# Minibinder variants against a thioredoxin-like fold domain-containing protein

The target is a thioredoxin-like fold domain-containing protein.

Target sequence: MNNVSPEQFLQLAEDFKEVTPSEADRVLQEGDEKPVVVFFGRETCPYCRKFIPKLHNVTQKHDILVHFVHSGHPDYQEEIAQVRDKYDVPTVPGLIVRTGDNITVRCDSSLSEEAIATLLQV

Starting binder sequence: SPRYQRRNREAFLARYGPEGRFLESLGREDPAAALRALEAFQRVLDRDEASPANIEYIEDLIQEFRRLQ

Structure prediction before any mutation:
């Protein structure tokens, strides 16, 4: 599997904005970004480590803000579960993208950078 | 319990039923022993290239049992 180390995951995630699950829900409903991007993941998941370098490359190249929810954050497990159920995010890595009035969810670590760019409309 | 967690548990038990029920039972009786067993089981999941649902289920159990300590 082509994935980064857990330490490399955390280094890449430093370029994202870590948010609470409630903040992620708020930006998906009310945010002004084009697109609004939320990423659920954690460094202990090898599929998240496969996905994050591709997400990082695309979003950094196009100056897109990623709102990152650490899916294992010990203080927010109930809220993480509620938001994941609300948006139907069954596994991690989970990517939620809002463009206009449309919300799309992809839970697929095998997405190419081209597929990610298309999803983000860049 | 959230729908995605029930789904992940069902997916795990479909693949690793006896092991999963043992780990859950052990966690209720001896969380420290369960944590060691769960961490060892992660190597089985890596060997098997287990699905994201299987991996997340085990990580959720680890987190739950750490809370019990």
């Amino acid at each position: 599997m082509n994935n980064v180390s857990p330490e490399q995951f955390l280094q890449l995630a430093e370029d994202f904005k870590e948010v609470t699950p409630s903040e992620a829900d708020r930006v998906l409903q009310e945010g002004d970004e084009k697109p609004v991007v939320v990423f659920f993941g954690r460094e202990t998941c090898p599929y998240c480590r496969k996905f994050i370098p591709k997400l990082h490359n695309v979003t950094q190249k196009h100056d897109i803000l990623v709102h990152f929810v650490h899916s294992g954050h010990p203080d927010y497990q109930e809220e993480i579960a509620q938001v994941r159920d609300k948006y139907d995010v069954p596994t991690v890595p989970g990517l939620i993208v809002r463009t206009g009035d449309n919300i799309t969810v992809r839970c697929d670590s095998s997405l190419s950078e081209e597929a990610i760019a298309t999803l983000l409309q860049v | 319990s959230p729908r995605y967690q029930r789904r992940n548990r069902e997916a795990f038990l479909a693949r690793y039923g006896p092991e999963g029920r043992f780990l859950e039972s052990l966690g209720r009786e001896d969380p420290a022993a369960a944590l060691r067993a769960l961490e060892a089981f992660q190597r089985v999941l890596d060997r098997d290239e287990a699905s994201p649902a299987n991996i997340e289920y085990i990580e959720d159990l680890i987190q739950e049992f750490r809370r019990l300590q």

Every effect comes from comparing modelled interfaces, so structures and outcomes alike are computed rather than measured.

## 1. Valine in place of Ile55

Were the binder to take on valine in place of Ile55, the predicted result would be better binding than the starting design offers. Ile55, in the binder's fourth helix, rests against target Pro46 and Tyr47, which the shorter valine only grazes. Elsewhere, binder Asp60 gains a salt bridge to target Arg42, so the smaller side chain may let the helix settle differently. This variant becomes the baseline.

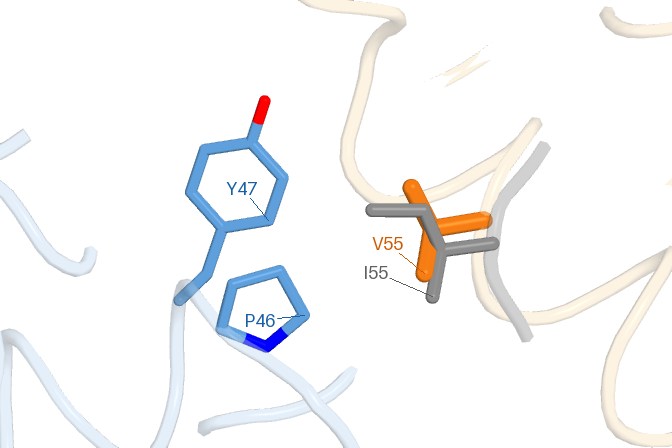
Valine (orange) in place of binder Ile55 (gray), with target Pro46 and Tyr47 in blue. The close-ups each come from a single predicted structure, whose polar contacts are dashed; the text goes by what most predictions agree on, which may be fewer bonds.

## 2. Aspartate in place of Glu56

Predicted affinity with aspartate in place of Glu56: sharply reduced. From the binder's fourth helix, Glu56 forms a salt bridge with target Arg84 and a hydrogen bond to the backbone of target Val92. The variant cannot be placed reliably on the target. Aspartate keeps the charge but is one carbon shorter, and may reach these partners poorly in this particular sequence context. The baseline keeps Glu56.

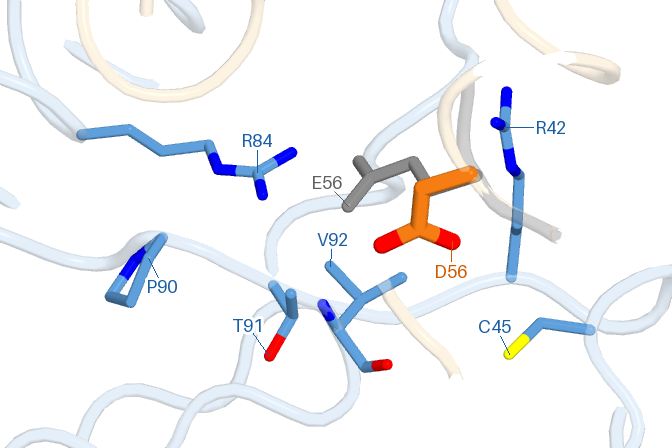
Aspartate in place of binder Glu56, overlaid on the baseline's pose near target Arg42, Arg84 and Val92.

## 3. Tryptophan in place of Tyr4, lysine in place of Glu49, aspartate in place of Glu64

The computed affinity of this triple variant, set against the baseline, comes out far behind. Tyr4, in the binder's first helix, lies against target Ala81, Arg84 and Pro90. Binder Glu49, in a loop, only brushes target Tyr47, and binder Glu64, in the fourth helix, has no consistent partner. No convincing complex emerges with the new residues. Tryptophan may crowd the tyrosine's site, but the three effects cannot be separated, and none of the substitutions is kept.

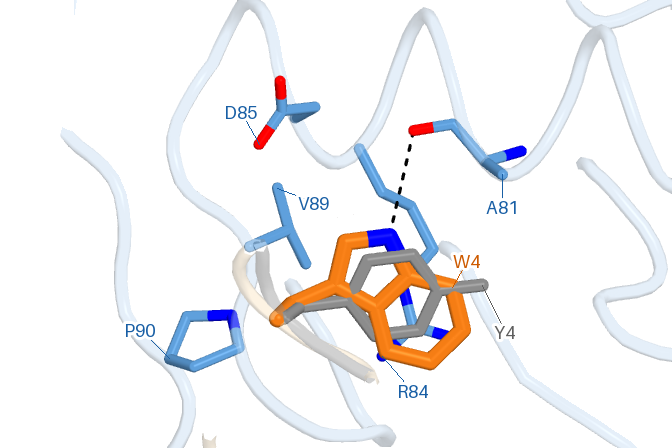
Tryptophan in place of binder Tyr4, beside target Ala81, Arg84, Asp85 and Pro90.

## 4. Leucine in place of Asn8

With leucine in place of Asn8, the binder is predicted to hold the target far more loosely than the baseline does. Asn8, in the binder's first helix, makes only glancing contact with target Pro90 and Thr91, yet the variant has no dependable bound position. A small polar side chain may suit this spot beside a target loop, though such light contact does not explain so large a loss. Asn8 stays.

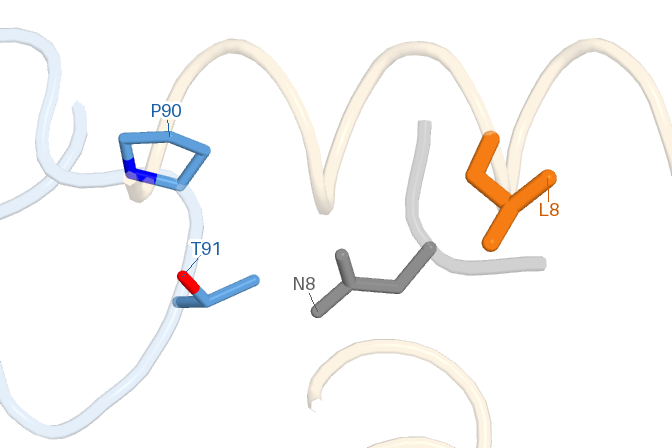
Leucine in place of binder Asn8, overlaid on the baseline's pose near target Pro90 and Thr91.

## 5. Proline in place of Val55

Swapping in proline in place of Val55 is expected to leave a much weaker binder. The valine lightly touches target Pro46 and Tyr47, whereas with proline the whole bound arrangement is uncertain. Proline restricts the backbone and lacks an amide hydrogen, so it may distort the early part of the binder's fourth helix. The baseline retains valine.

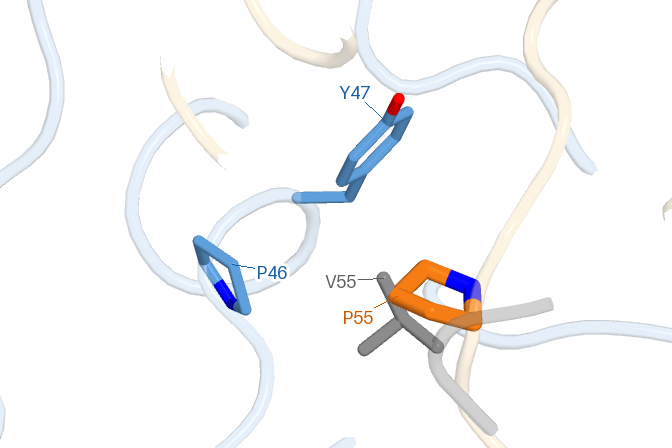
Proline in place of binder Val55, next to target Pro46 and Tyr47.

## 6. Valine in place of Pro52

Were the binder to carry valine in place of Pro52, the modelled result would be a large loss of binding. Pro52 sits at the start of the binder's fourth helix, nestled against target Tyr47 and Thr91, and the valine variant finds no reliable fit. Proline often suits the beginning of a helix, and here its ring probably supplies both rigidity and a compact nonpolar surface. Pro52 is retained.

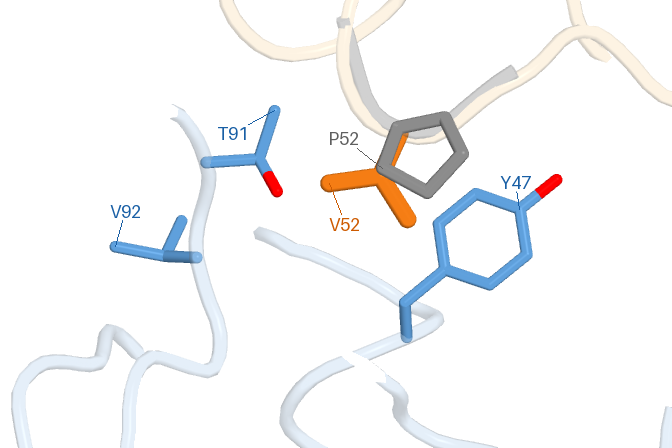
Valine in place of binder Pro52, overlaid on the baseline's pose near target Tyr47, Thr91 and Val92.

## 7. Serine in place of Pro2

Predicted affinity with serine in place of Pro2: improved. In the binder's N-terminal loop, proline leans on target Ala81, while serine only skims target Ala81 and Asp85. Binder Glu56 also gains close contact with target Val92. Since the local contact is light, the benefit may come from a more flexible terminus that lets other residues seat better. Ser2 joins Val55 in the baseline.

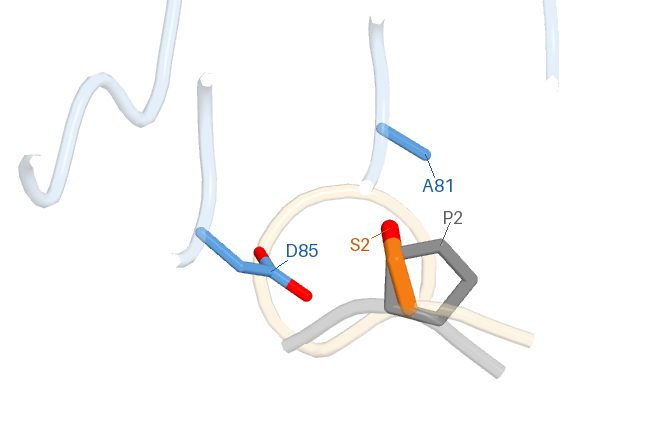
Serine in place of binder Pro2, near target Ala81 and Asp85.

## 8. Isoleucine in place of Glu49

The modelled affinity of the variant with isoleucine in place of Glu49 comes out behind the baseline's. Either side chain at this binder loop position makes only marginal contact with target Tyr47. The added hydrophobic surface brings no closer packing, and the contacts do not account for the loss. Glu49 stays.

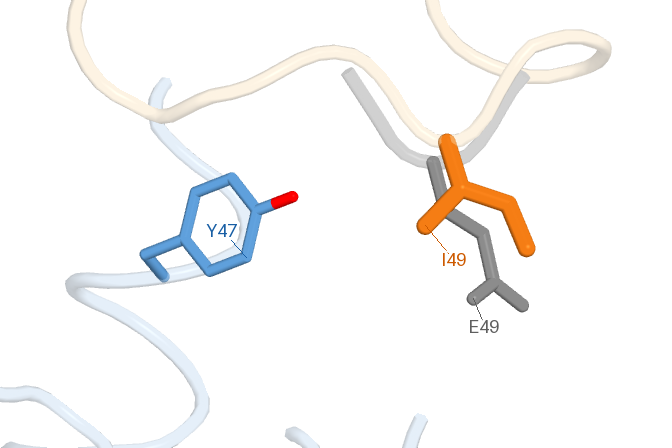
Isoleucine in place of binder Glu49, beside target Tyr47.

## 9. Histidine in place of Val55

With histidine in place of Val55, the binder is expected to grip the target more loosely than the baseline does. The ring meets target Pro46 and Tyr47 more fully than valine, but neighbouring binder Glu56 loses its hydrogen bond to the backbone of target Val92. Fuller contact at one position may therefore cost the next its geometry. The baseline is unchanged.

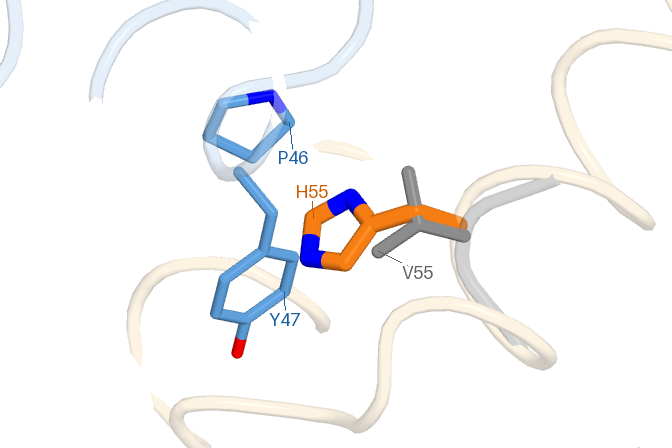
Histidine in place of binder Val55, with target Pro46 and Tyr47.

## 10. Glutamate in place of Tyr4, tyrosine in place of Asp46, asparagine in place of Gln63

Swapping in these three residues is predicted to leave a far weaker binder. In the baseline, binder Tyr4 covers target Ala81, Arg84 and Pro90, while binder Gln63 hydrogen-bonds to target Arg42 and the backbone of target Gly72. Asp46, in the binder's third helix, has no stable target contact. The variant yields no trustworthy complex. Loss of the aromatic ring at position 4 is a plausible cause but is not isolated, and all three substitutions are dropped.

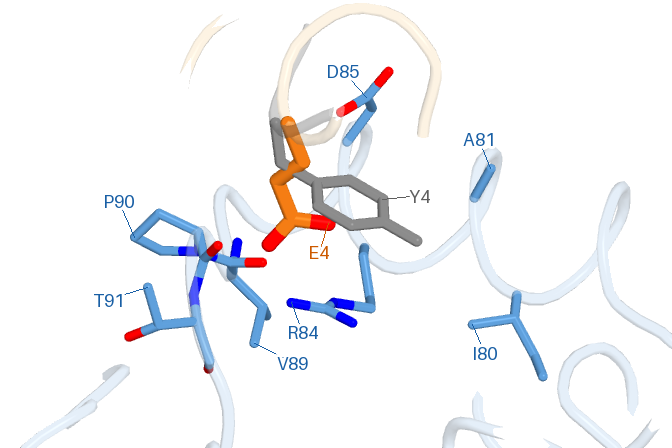
Glutamate in place of binder Tyr4, overlaid on the baseline's pose near target Ala81, Arg84, Asp85 and Pro90.

## 11. Asparagine in place of Arg3, isoleucine in place of Gln5, leucine in place of Gln63

Were the binder to take on all three, predicted binding would be about the same. In its first helix, Asn3 keeps a backbone hydrogen bond to target Asp85 but gives up arginine's other contacts, including a salt bridge to target Asp88. Binder Ile5 loses a faint contact with target Ala81, and binder Leu63 trades glutamine's hydrogen bonds for nonpolar contact with target Gly72 and Gln77.

Elsewhere, binder Ser2, Asn8 and Glu56 gain polar links to target Asp85, Pro90 and Arg42, respectively. Binder Glu56 lets go of target Val92, and binder Glu59 no longer rests against target Thr44. Gains and losses appear to cancel, and the baseline stands.

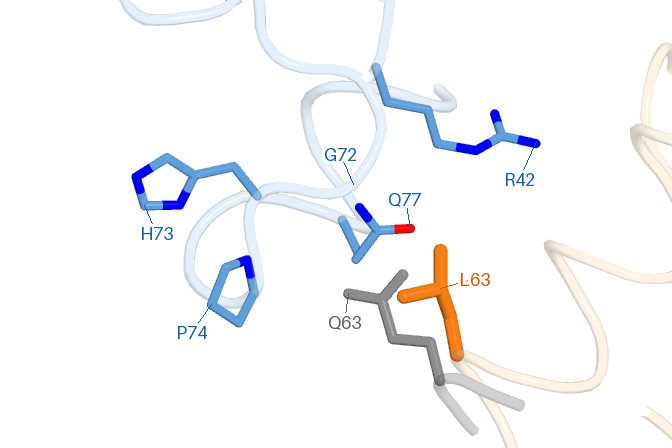
Leucine in place of binder Gln63 in the triple variant, near target Arg42, Gly72 and Gln77.

## 12. Leucine in place of Gln63

Computed affinity with only leucine in place of Gln63: essentially unchanged. This residue of the binder's fourth helix stays against target Gly72 but can no longer hydrogen-bond to that residue's backbone or to target Arg42. Binder Glu56 picks up a salt bridge with that arginine, which may compensate. Glutamine's hydrogen bonds seem dispensable, but without a gain the baseline keeps Gln63.

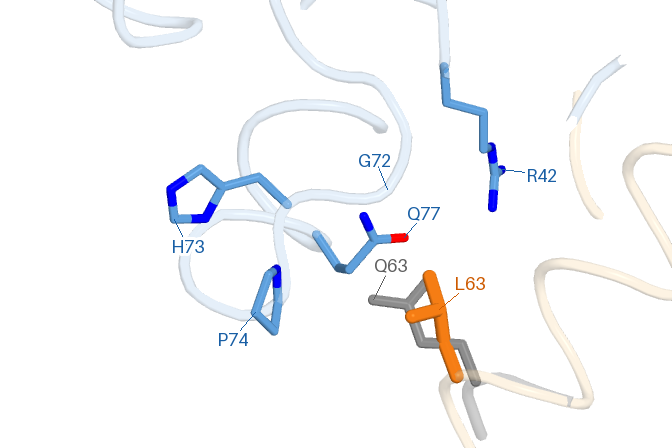
Leucine alone in place of binder Gln63, near target Arg42, Gly72 and Gln77.

## 13. Tyrosine in place of Gln63

Set against the baseline, the predicted affinity with tyrosine in place of Gln63 falls far behind. The ring lies against target Pro74 and Gln77, giving up glutamine's contacts with target Arg42 and Gly72. Leucine sheds the same hydrogen bonds at no apparent cost, so the likelier problem is a ring too bulky to sit beside Gly72. Tyrosine is not carried forward.

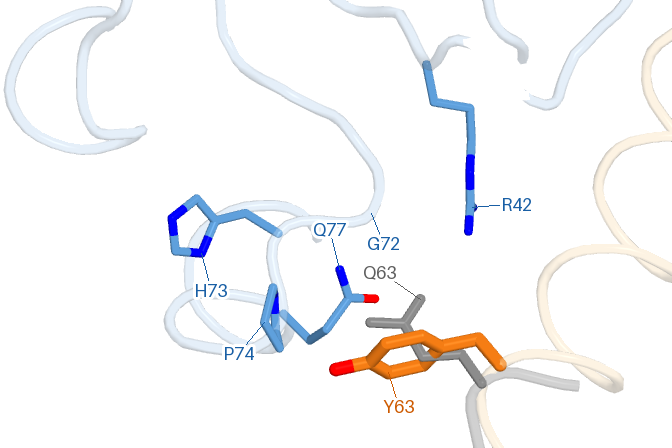
Tyrosine in place of binder Gln63, with target Arg42, Gly72, Pro74 and Gln77.

## 14. Tyrosine in place of Asn8

With tyrosine in place of Asn8, the modelled binder holds the target much more loosely than the baseline does. Asparagine sits at the edge of target Pro90 and Thr91, and tyrosine, like leucine, leaves the complex poorly defined. Both replacements are larger and more hydrophobic, suggesting limited room or a need for the amide group. The binder keeps Asn8.

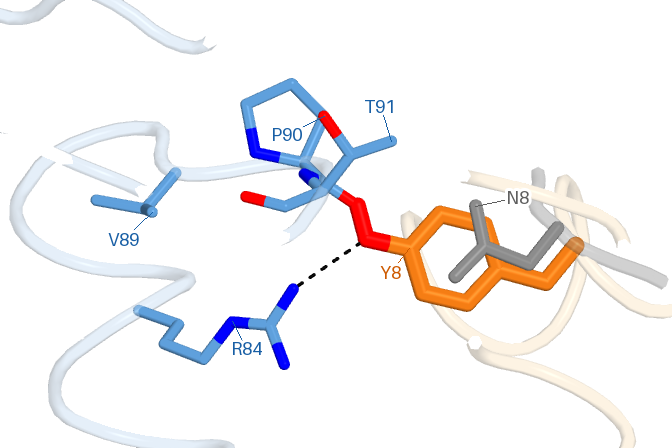
Tyrosine in place of binder Asn8, near target Arg84, Val89, Pro90 and Thr91.

## 15. Methionine in place of Ser51

Putting methionine in place of Ser51 is expected to make a weaker binder. Serine, in the loop just before the binder's fourth helix, grazes target Tyr47, while methionine makes no lasting contact. A new hydrogen bond from binder Asn8 to the backbone of target Pro90 does not make up the difference. Serine often caps the start of a helix, so the cost may lie in the binder's own structure. Ser51 stays.

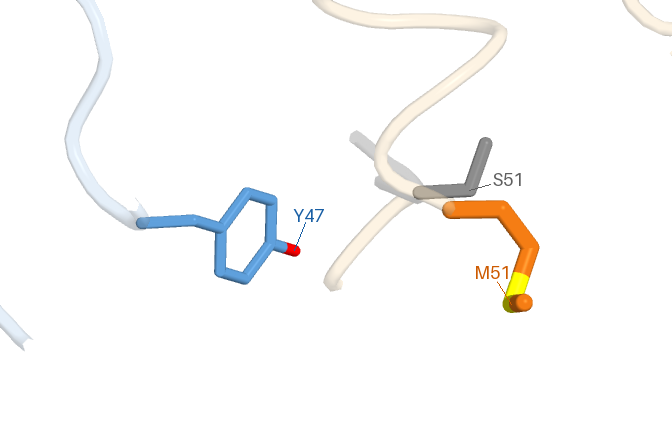
Methionine in place of binder Ser51, beside target Tyr47.

## 16. Histidine in place of Val55, aspartate in place of Glu56, leucine in place of Gln63

Were the binder to adopt these three fourth-helix substitutions together, the predicted result would be improved binding. His55 presses against target Pro46 and Tyr47, which valine only brushes. Binder Asp56 keeps the salt bridge to target Arg84 and the hydrogen bond to the backbone of target Val92, adding a salt bridge to target Arg42 and contact with target Thr91. Binder Leu63 gives up glutamine's hydrogen bonds and lies against target Gly72 and Gln77. Elsewhere, binder Asn8 gains a hydrogen bond to the backbone of target Pro90, while binder Glu59 loses packing against target Thr44 and binder Asp60 its bridge to target Arg42.

Singly, histidine ranks worse, leucine about even, and aspartate far worse on an earlier baseline, so the substitutions appear to depend on their surroundings. Perhaps histidine shifts the helix to a position that suits the shorter acid. All three enter the baseline.

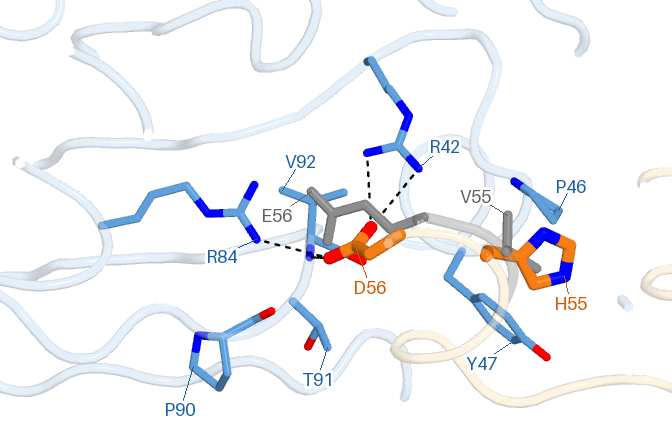
Aspartate in place of binder Glu56 and histidine in place of binder Val55, with target Arg42, Pro46, Tyr47, Arg84, Thr91 and Val92.

## 17. Glycine in place of Arg3, leucine in place of Asp46, arginine in place of Glu59

Expected affinity after these three substitutions: greatly reduced. In the baseline, binder Arg3 hydrogen-bonds to target Asp85, binder Asp46 just reaches target Pro46, and binder Glu59 pairs with target Arg42 and hydrogen-bonds to target Thr44. The variant has no credible placement. Arginine at position 59 could repel target Arg42, and glycine could loosen the first helix, but neither effect is tested alone. None of the three is kept.

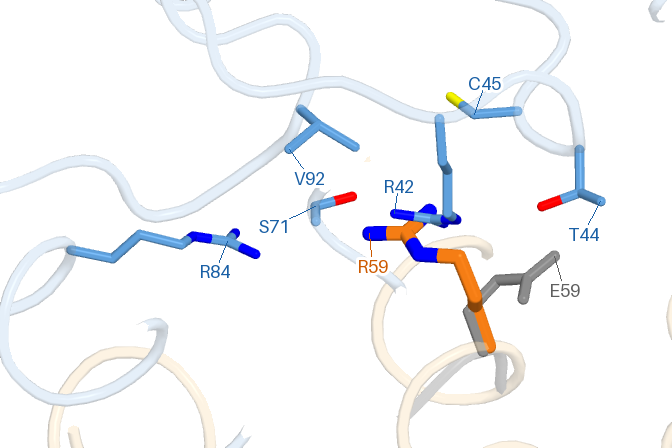
Arginine in place of binder Glu59, overlaid on the baseline's pose near target Arg42, Thr44 and Arg84.

## 18. Arginine in place of Tyr4

The computed affinity with arginine in place of Tyr4 comes out far behind the baseline's. Arginine preserves the backbone hydrogen bond to target Asp85 and still lies along target Arg84 and Pro90. However, it loses target Ala81 and brings a positive charge close to that of Arg84. Repulsion and the missing aromatic surface probably both contribute. The binder retains Tyr4.

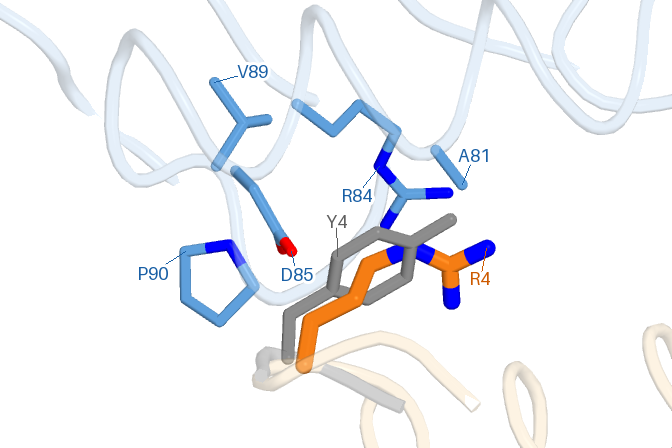
Arginine in place of binder Tyr4, beside target Ala81, Arg84, Asp85 and Pro90.

## 19. Valine in place of Leu63

With valine in place of Leu63, the binder is predicted to hold the target about as tightly as the baseline does. Valine meets the same target residues, Gly72 and Gln77, suggesting that either aliphatic side chain is enough. Binder Asp56 loses its contact with target Thr91 and its hydrogen bond to the backbone of target Val92 without an evident penalty. The baseline keeps Leu63.

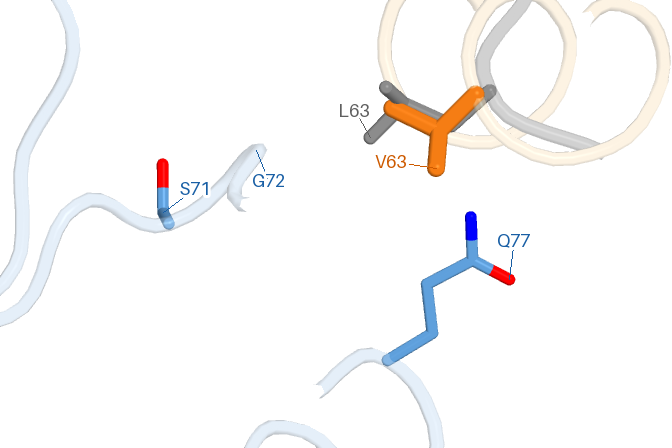
Valine in place of binder Leu63, near target Ser71, Gly72 and Gln77.

## The best design and what the target wants

Variant 16 is the best design overall, with a confidently modelled interface and far better predicted binding than the start. It carries serine in place of Pro2, histidine in place of Ile55, aspartate in place of Glu56 and leucine in place of Gln63.

Final binder sequence: SSRYQRRNREAFLARYGPEGRFLESLGREDPAAALRALEAFQRVLDRDEASPANHDYIEDLILEFRRLQ

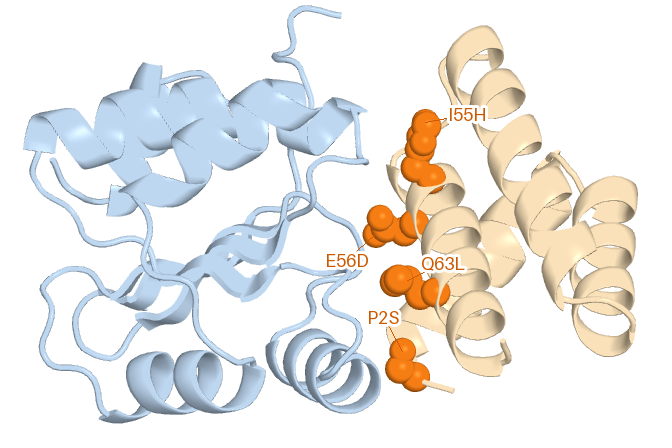
The final complex, with the target in pale blue, the binder in pale orange and side chains that differ from the start as orange spheres.

The predictions favor an interface carried by the binder's first and fourth helices. In the first, they favor tyrosine at position 4 against target Ala81, Arg84 and Pro90, backbone hydrogen bonds from positions 3 and 4 to target Asp85, and a small polar asparagine at position 8. Just ahead of that helix, serine is preferred to proline at position 2.

The fourth helix does best with binder Ser51 leading into Pro52, which meets target Tyr47 and Thr91. Acids at binder positions 56 and 59 complement target Arg42 and Arg84. Positions 55 and 56 are best chosen together: valine ranks well with glutamate, and histidine with aspartate ranks higher when Leu63 is also present. Position 63 accepts a moderately sized glutamine, leucine or valine beside target Gly72.

The predictions disfavor arginine at binder position 4, larger hydrophobic residues at 8, isoleucine at 49, methionine at 51, valine at 52, proline at 55 and tyrosine at 63. They also suggest keeping positive charge away from the target's two interface arginines.